# A nanobody at the surface of a MurR/RpiR regulator

The target is a MurR/RpiR family transcriptional regulator from the Rhizobium/Agrobacterium group, possibly just one domain of it. Its site combines a helical surface with a loop at the end of the chain.

Target sequence: MEAKAEVQKPKTVLDLESMLAVQGVTLSFRQERVARFAVAYPEIVAFGTANSLAVRCSVTQSTVVRLAISLGFESYREFRRVFRQHVKVNATYR

Starting nanobody: QVQLQESGGGLVQAGGSLRLSCKASGISTSDYINTWYRQAPGKERELVALINNDGEEVTVDSVKGRFTISRDNVQNTVYLEMNNLKPEDTAVYYCNAISPYYPDDYWGQGTQVTVSS

The predicted pose of the binder on its target:
Amino acid sequence: MEAKAEVQKPKTVLDLESMLAVQGVTLSFRQERVARFAVAYPEIVAFGTANSLAVRCSVTQSTVVRLAISLGFESYREFRRVFRQHVKVNATYR
Amino acid sequence: QVQLQESGGGLVQAGGSLRLSCKASGISTSDYINTWYRQAPGKERELVALINNDGEEVTVDSVKGRFTISRDNVQNTVYLEMNNLKPEDTAVYYCNAISPYYPDDYWGQGTQVTVSS
Repeated sequence: MEAKAEVQKPKTVLDLESMLAVQGVTLSFRQERVARFAVAYPEIVAFGTANSLAVRCSVTQSTVVRLAISLGFESYREFRRVFRQHVKVNATYR
Repeated sequence: QVQLQESGGGLVQAGGSLRLSCKASGISTSDYINTWYRQAPGKERELVALINNDGEEVTVDSVKGRFTISRDNVQNTVYLEMNNLKPEDTAVYYCNAISPYYPDDYWGQGTQVTVSS
């Protein structure tokens, strides 16, 4: 018996980073740009908005929201919560 | 010309307190995400505390309850109040201002904090 393993939404920023390293990611080019920026600057995601992230990545706000949905989140706020937790408990280096 | 100038560092005994200041010129800190980072010898520069342009404050778990970030919009200054200091808090502390919207990214020169046991 083979259960279809669906892509699990990332629980951590490190999970997201690992997903982006794997070929075959189902994100659009623009969604991938946003995801890679978010891994690099988790504090900007954590303490910004869907709009500020969209501006920083030169994409539309709908692209940012669709990224969150594509990753399995119910909302952008849920996606942002991952980054807020990351900043609080993990070292963020610059 | 944008400048961030840190001050308030120094030598203090374990259990003591310091307040670091970051005075900004050329920008209004209330338009930025303002962050304190620290770099201990031989280590990478790491985030300690943050206050965003909406005034929301965060401290990392390792300093939670001991460090507080704040901003005075009249003085255009960001503060880091450090209490119950431990030797492991010894580092150069840097203030940073980054725009949530634009690639503006400004750093201060750093101020040394040394906590003796």

The nanobody's CDR2 loop gathers around target F47, its CDR3 loop meets target I44, S52, V55 and R56, and its framework follows the target from V87 to R94. Numbering is sequential along each chain, not by an antibody scheme.

Every structure and outcome here is computed, and nothing has been measured. Each trial makes replacements in the parent, the best nanobody so far.

## CDR3 and the target's charged residues

Q: Trial 1 makes Y to W at position 102 and D to K at position 105. The Y102 backbone hydrogen-bonds to target R56, and D105 forms a salt bridge with target R94. Is this an upgrade?

A: No, it is a large predicted downgrade, and the parent stays. The variant cannot be placed reliably on the target. Lysine may repel target R94, though this trial cannot separate the two replacements.

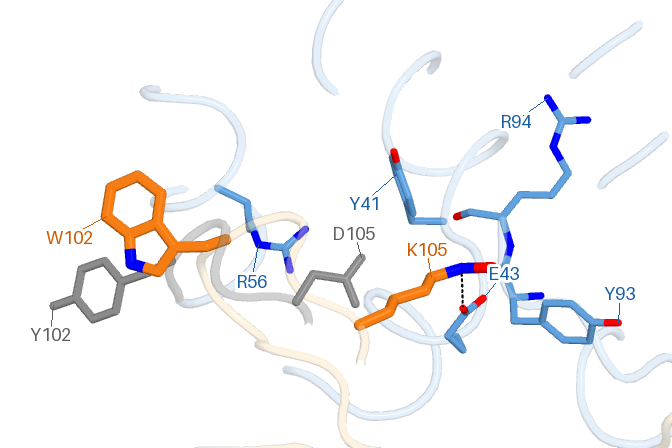
Y to W at position 102 and D to K at position 105 near target R56 and R94, with old side chains gray, new ones orange and target residues blue. In every panel, a dashed line is a polar contact in that particular model; a bond that most other predictions lack is treated as absent in the text.

Q: Trial 2 makes I to R at position 98 and P to F at position 100. I98 rests against target I44, while P100 grazes target I44, S52 and R56. Should the pair go into affinity maturation?

A: No; it seems to undermine predicted binding. R98 keeps target I44 and adds a salt bridge with target E43, and F100 meets target F47 and G48. However, framework contacts with target Y93 and R94 disappear, suggesting that the local gains shift the whole nanobody.

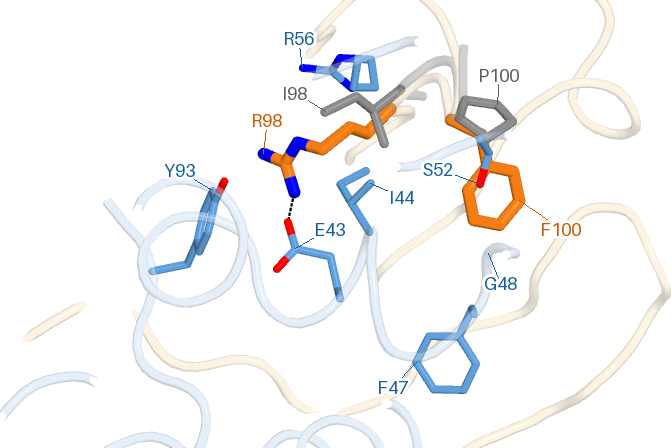
I to R at position 98 and P to F at position 100, with target E43, I44, F47 and G48.

Q: Trial 3 makes S to I at position 99 and Y to F at position 102. Both old residues hydrogen-bond to target R56 through their backbones. Would this hurt the grip?

A: Yes, predicted binding weakens sharply, and no dependable bound arrangement emerges. Backbone bonds depend on loop shape, which these side chains might alter.

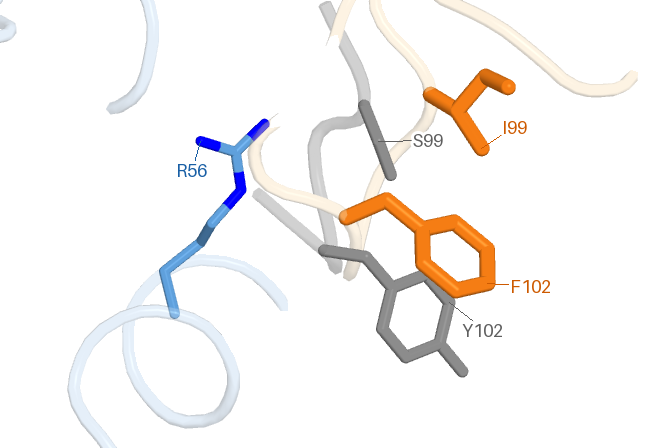
S to I at position 99 and Y to F at position 102, with target R56.

## CDR2 and the middle of CDR3

Q: Trial 4 makes E to D at position 56. Nanobody E56 lies against target F47 and forms a salt bridge with target R84. Is this an upgrade?

A: No, the computed downgrade is large, and the docking becomes uncertain. Aspartate keeps the charge but is one carbon shorter, so it may be unable to reach both partners.

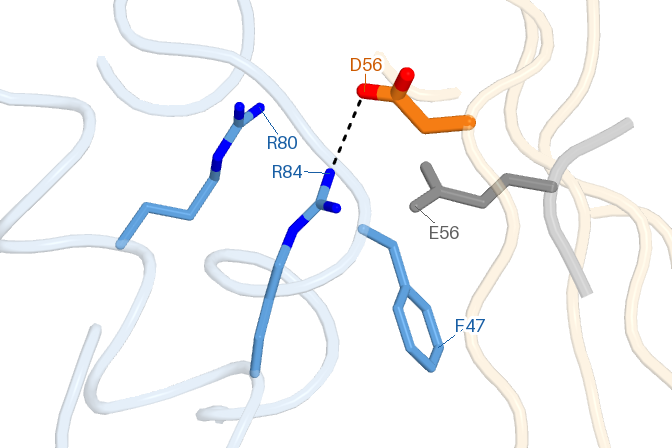
E to D at position 56, with target F47, R80 and R84.

Q: Trial 5 makes S to D at position 99, whose backbone bonds to target R56. Does it belong in the maturation round?

A: No; it severely undermines predicted binding, leaving no trustworthy model of the complex. An acid sounds apt for an arginine, but the existing bond uses the backbone. Serine's side chain may instead support the loop's shape.

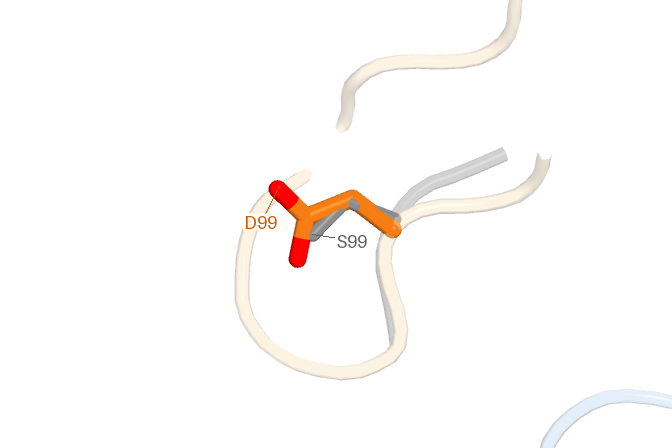
S to D at position 99, with no target residue close enough to be drawn.

Q: Trial 6 makes V to Y at position 58 and P to I at position 100. V58 touches target F47 and K88, and P100 brushes target I44, S52 and R56. Would the grip suffer?

A: Yes, it is expected to weaken greatly, and the placement is unresolved. Tyrosine may crowd the space beside target F47, or losing proline may loosen CDR3.

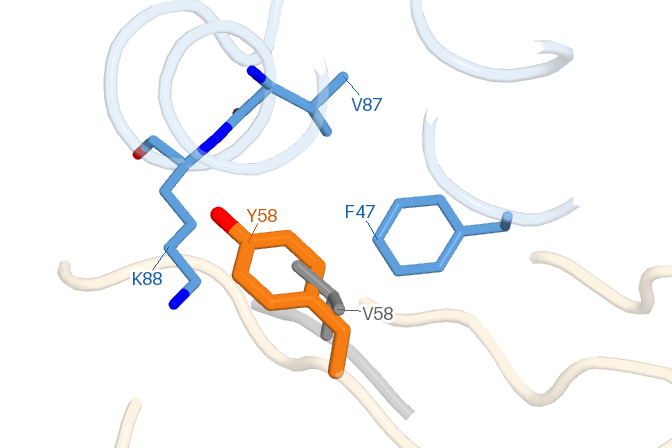
V to Y at position 58, with target F47, V87 and K88.

Q: Trial 7 makes V to A at position 58, the same valine that touches target F47 and K88. Is this an upgrade?

A: Yes, a predicted upgrade, and it becomes the parent. A58 touches the same target residues, so the contacts alone do not explain the gain. A smaller side chain may let the surfaces settle together more easily.

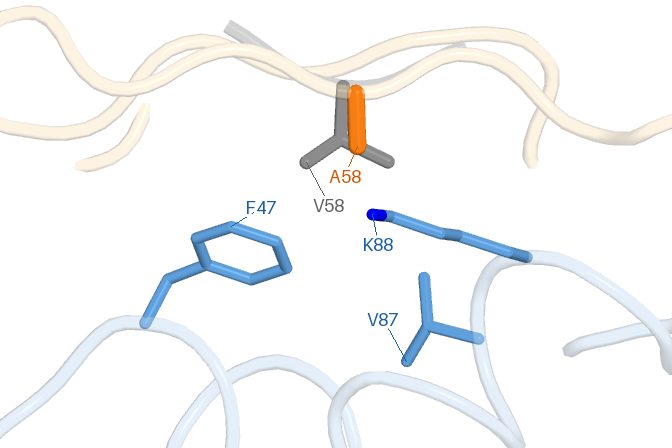
V to A at position 58, with target F47, V87 and K88.

## CDR1 and the flanks of CDR3

Q: Trial 8 makes I to L at position 33 and D to E at position 105. I33 leans on target F47, and D105 pairs with target R94. Should these go into maturation?

A: Yes; they seem to boost predicted binding, and both join A58 in the parent. L33 lies against target E43 and I44, and E105 keeps the salt bridge, although nanobody N96 loses a hydrogen bond to target R94. Leucine's shape, glutamate's reach or both could be responsible.

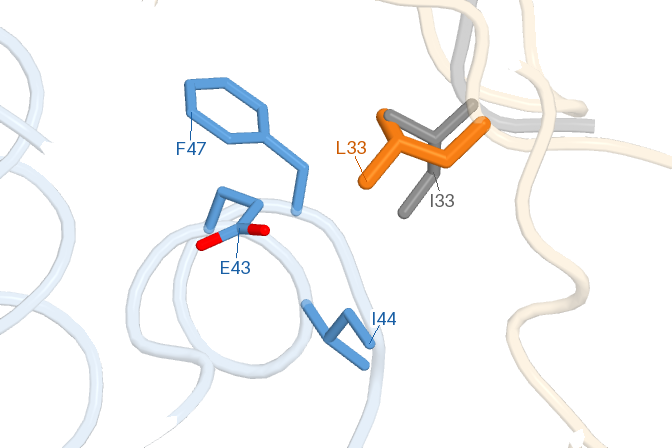
I to L at position 33, with target E43, I44 and F47.

Q: Trial 9 makes P to A at position 103, where proline only skims target R56. Would this hurt the grip?

A: Yes, modelled binding is much weaker. A103 still skims target R56 and nanobody E46 gains target A91, but target R94 loses its contact with nanobody Y37 and its backbone pairing with nanobody R45. Proline's rigidity probably helps position parts of the interface well beyond itself.

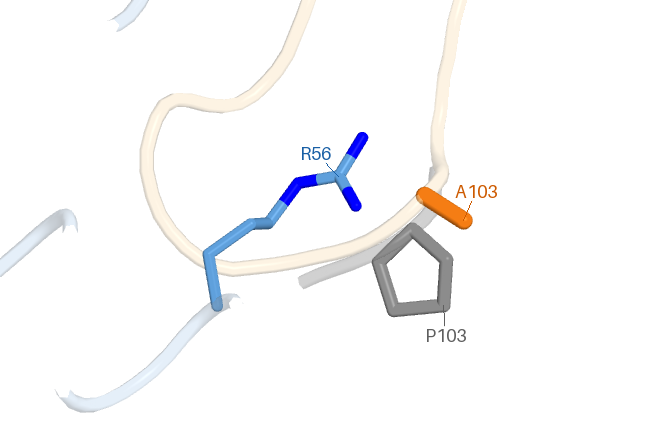
P to A at position 103, with target R56.

Q: Trial 10 makes A to V at position 58 and E to W at position 105. In this parent, A58 touches target F47 and E105 pairs with target R94. Is this an upgrade?

A: No, it is a steep predicted downgrade, with no convincing docked structure. Valine reverses an earlier gain and tryptophan cannot form the salt bridge, so both may contribute.

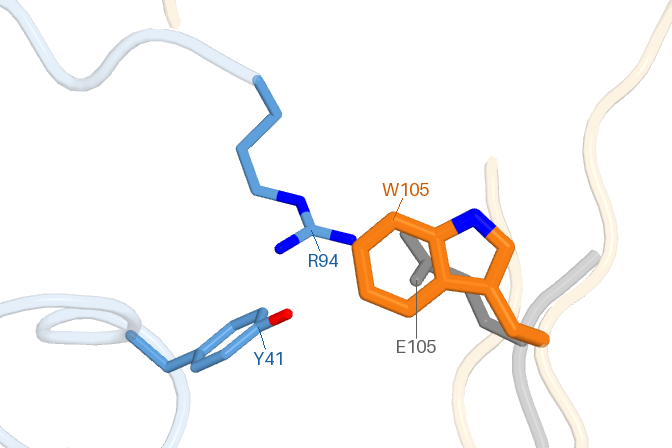
E to W at position 105, laid onto the earlier design's pose, with target Y41 and R94.

Q: Trial 11 makes N to M at position 34 and I to Q at position 98. N34 has no consistent target partner, and I98 rests against target I44. Should the pair enter maturation?

A: Yes; computed binding improves, and both are carried forward. Q98 keeps target I44 and adds a hydrogen bond to target E43, so its carbon stem and polar tip appear to suit this mixed patch. M34 also lacks a consistent partner, but could help from within the nanobody.

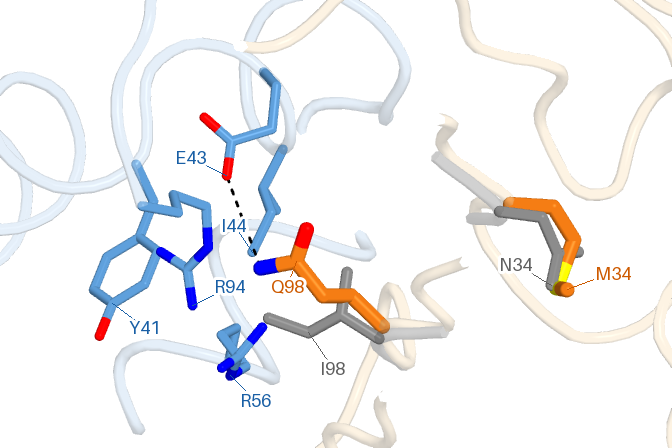
N to M at position 34 and I to Q at position 98, with target Y41, E43 and I44.

## Around target F47 and S52

Q: Trial 12 makes N to L at position 52 and P to Y at position 100. Nanobody N52 touches target F47 and hydrogen-bonds to its backbone, while P100 grazes target S52 and R56. Would this loosen the grip?

A: Yes, by a wide predicted margin. L52 still touches target F47 but cannot make the hydrogen bond, and Y100 meets target G48. Nanobody L33 loses target I44 and nanobody E56 loses target F47, suggesting that the missing bond or added bulk unseats the loops.

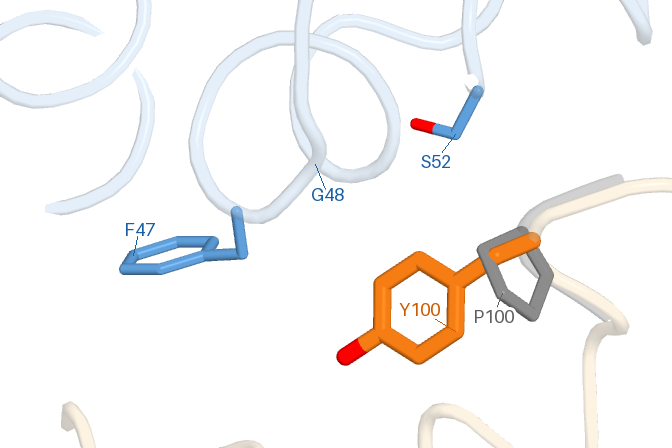
P to Y at position 100, with target F47, G48 and S52.

Q: Trial 13 makes S to A at position 99 and Y to R at position 101. The S99 backbone bonds to target R56, and Y101 covers target S52 and V55. Is this an upgrade?

A: No, the predicted downgrade is large, and the nanobody finds no clear position. Alanine removes a hydroxyl that may support the loop, while arginine replaces a ring with a charge that target R56 could repel.

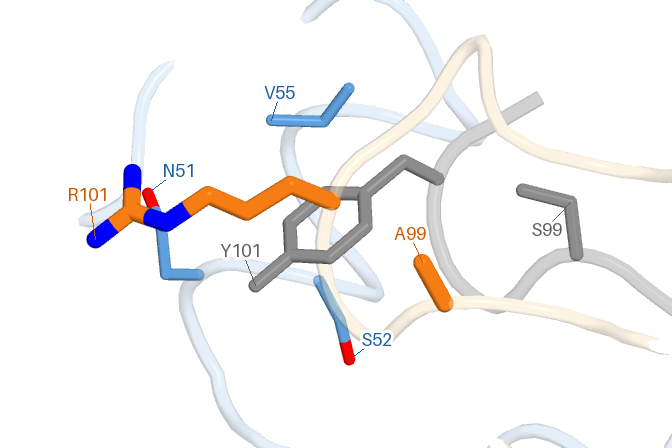
S to A at position 99 and Y to R at position 101, with target N51, S52 and V55.

Q: Trial 14 makes L to Y at position 50, where leucine sits against target F47. Should it go into maturation?

A: No; predicted binding falls sharply, and the modelled complex is unreliable. Aromatic rings can pair well, but tyrosine is probably too bulky or too polar for this spot.

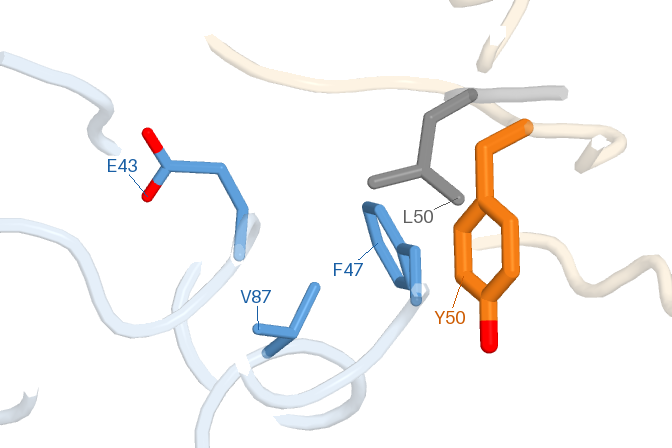
L to Y at position 50, with target E43, F47 and V87.

Q: Trial 15 makes P to R at position 100 and Y to W at position 101. P100 brushes target S52 and R56, and Y101 covers target S52 and V55. Would the grip suffer?

A: Yes, it is expected to be far weaker. R100 meets target S52, and W101 spreads over target N51, S52 and V55. Yet nanobody L33 loses target I44, nanobody L47 loses target E43, and nanobody N52 loses its bond to the target F47 backbone. The added bulk may lever these residues away.

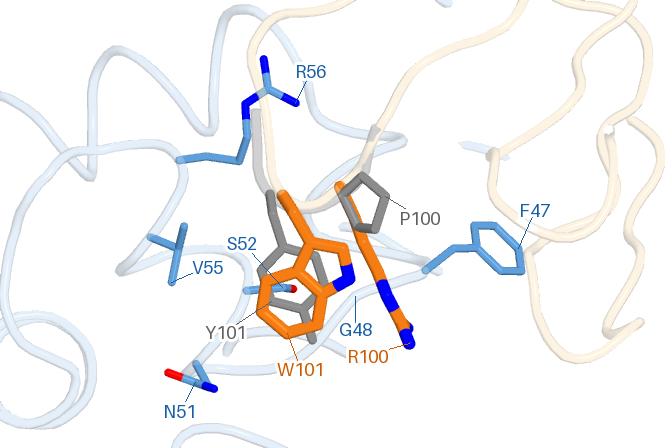
P to R at position 100 and Y to W at position 101, with target N51, S52, V55 and R56.

Q: Trial 16 makes E to T at position 56 and T to E at position 59. E56 touches target F47 and pairs with target R84, while T59 just reaches target K88. Is this an upgrade?

A: No, it is a major computed downgrade, with no credible placement. Threonine lacks glutamate's length and charge, a plausible cause given trial 4, though E59 may also contribute.

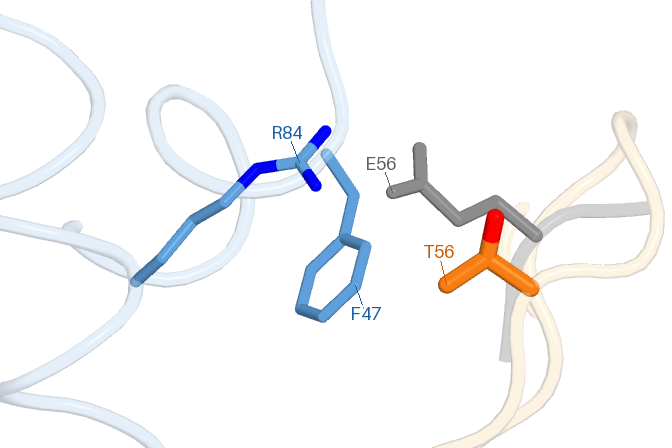
E to T at position 56, with target F47 and R84.

## The CDR3 rings beside target V55 and R56

Q: Trial 17 makes only Y to W at position 102, whose backbone bonds to target R56. Should it join the maturation round?

A: It is optional; predicted binding seems about unchanged, and the parent keeps tyrosine. W102 preserves the backbone bond. This points to the lysine as the likelier problem in trial 1, although that parent is different.

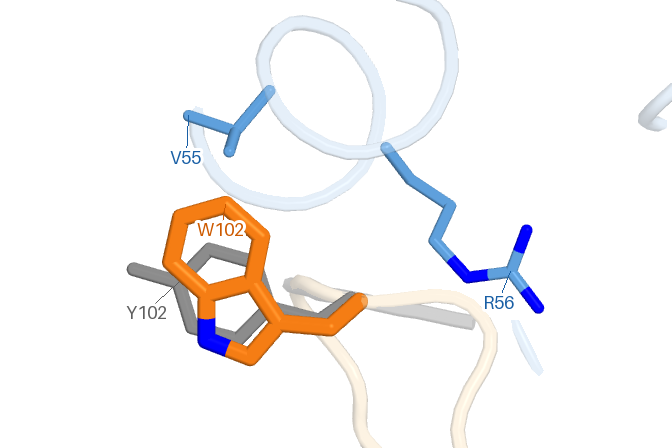
Y to W at position 102, with target V55 and R56.

Q: Trial 18 makes Y to F at position 101, where tyrosine covers target S52 and V55. Would this hurt the grip?

A: No, binding is predicted to hold roughly steady, and the parent stays. F101 covers the same target residues, suggesting that the hydroxyl adds little.

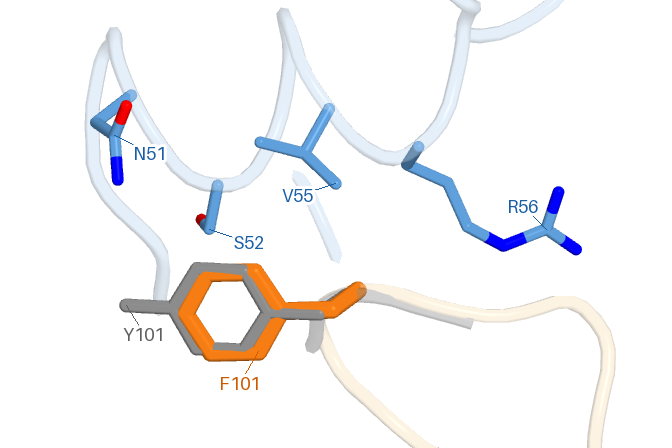
Y to F at position 101, with target N51, S52, V55 and R56.

## The whole interface

The best design comes from trial 11. It carries V to A at position 58, I to L at position 33, D to E at position 105, N to M at position 34 and I to Q at position 98. It is predicted to be far better than the start, and its interface is modelled with confidence.

Final nanobody: QVQLQESGGGLVQAGGSLRLSCKASGISTSDYLMTWYRQAPGKERELVALINNDGEEATVDSVKGRFTISRDNVQNTVYLEMNNLKPEDTAVYYCNAQSPYYPDEYWGQGTQVTVSS

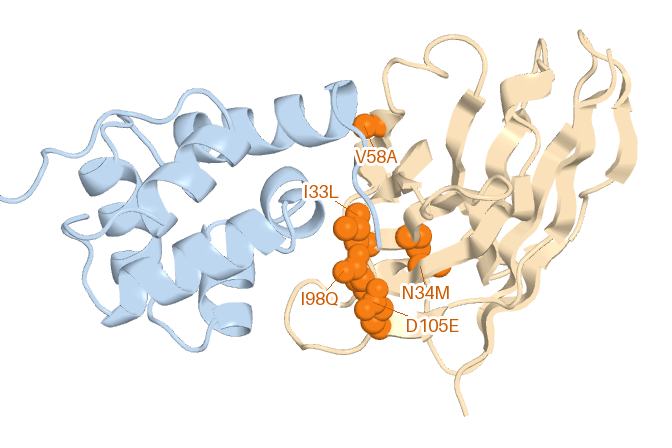
The whole final complex, with the target pale blue, the nanobody pale orange and side chains that differ from the start as orange spheres.

Around target F47, the predictions favor a close fit: leucine at nanobody position 50, a hydrogen-bonding asparagine at 52, a small alanine at 58, and a glutamate at 56 that also reaches target R84. Beside target E43 and I44, they favor leucine at 33 and glutamine at 98, though neither is tested alone.

In CDR3, they favor serine at 99, proline at 103, tyrosine or phenylalanine at 101, and tyrosine or tryptophan at 102. Proline at 100 also looks worth keeping, although every replacement there comes with a second one. Target R94 appears to want an acid at nanobody position 105, while framework residues Y37, E44 to L47, D61 and W107 hold the target's end segment.

The predictions argue against bulk beside target F47, shortening the acid at position 56, removing the acid at 105, and treating a proline as expendable because it has little contact. They also disfavor new local contacts that come at the cost of established ones elsewhere.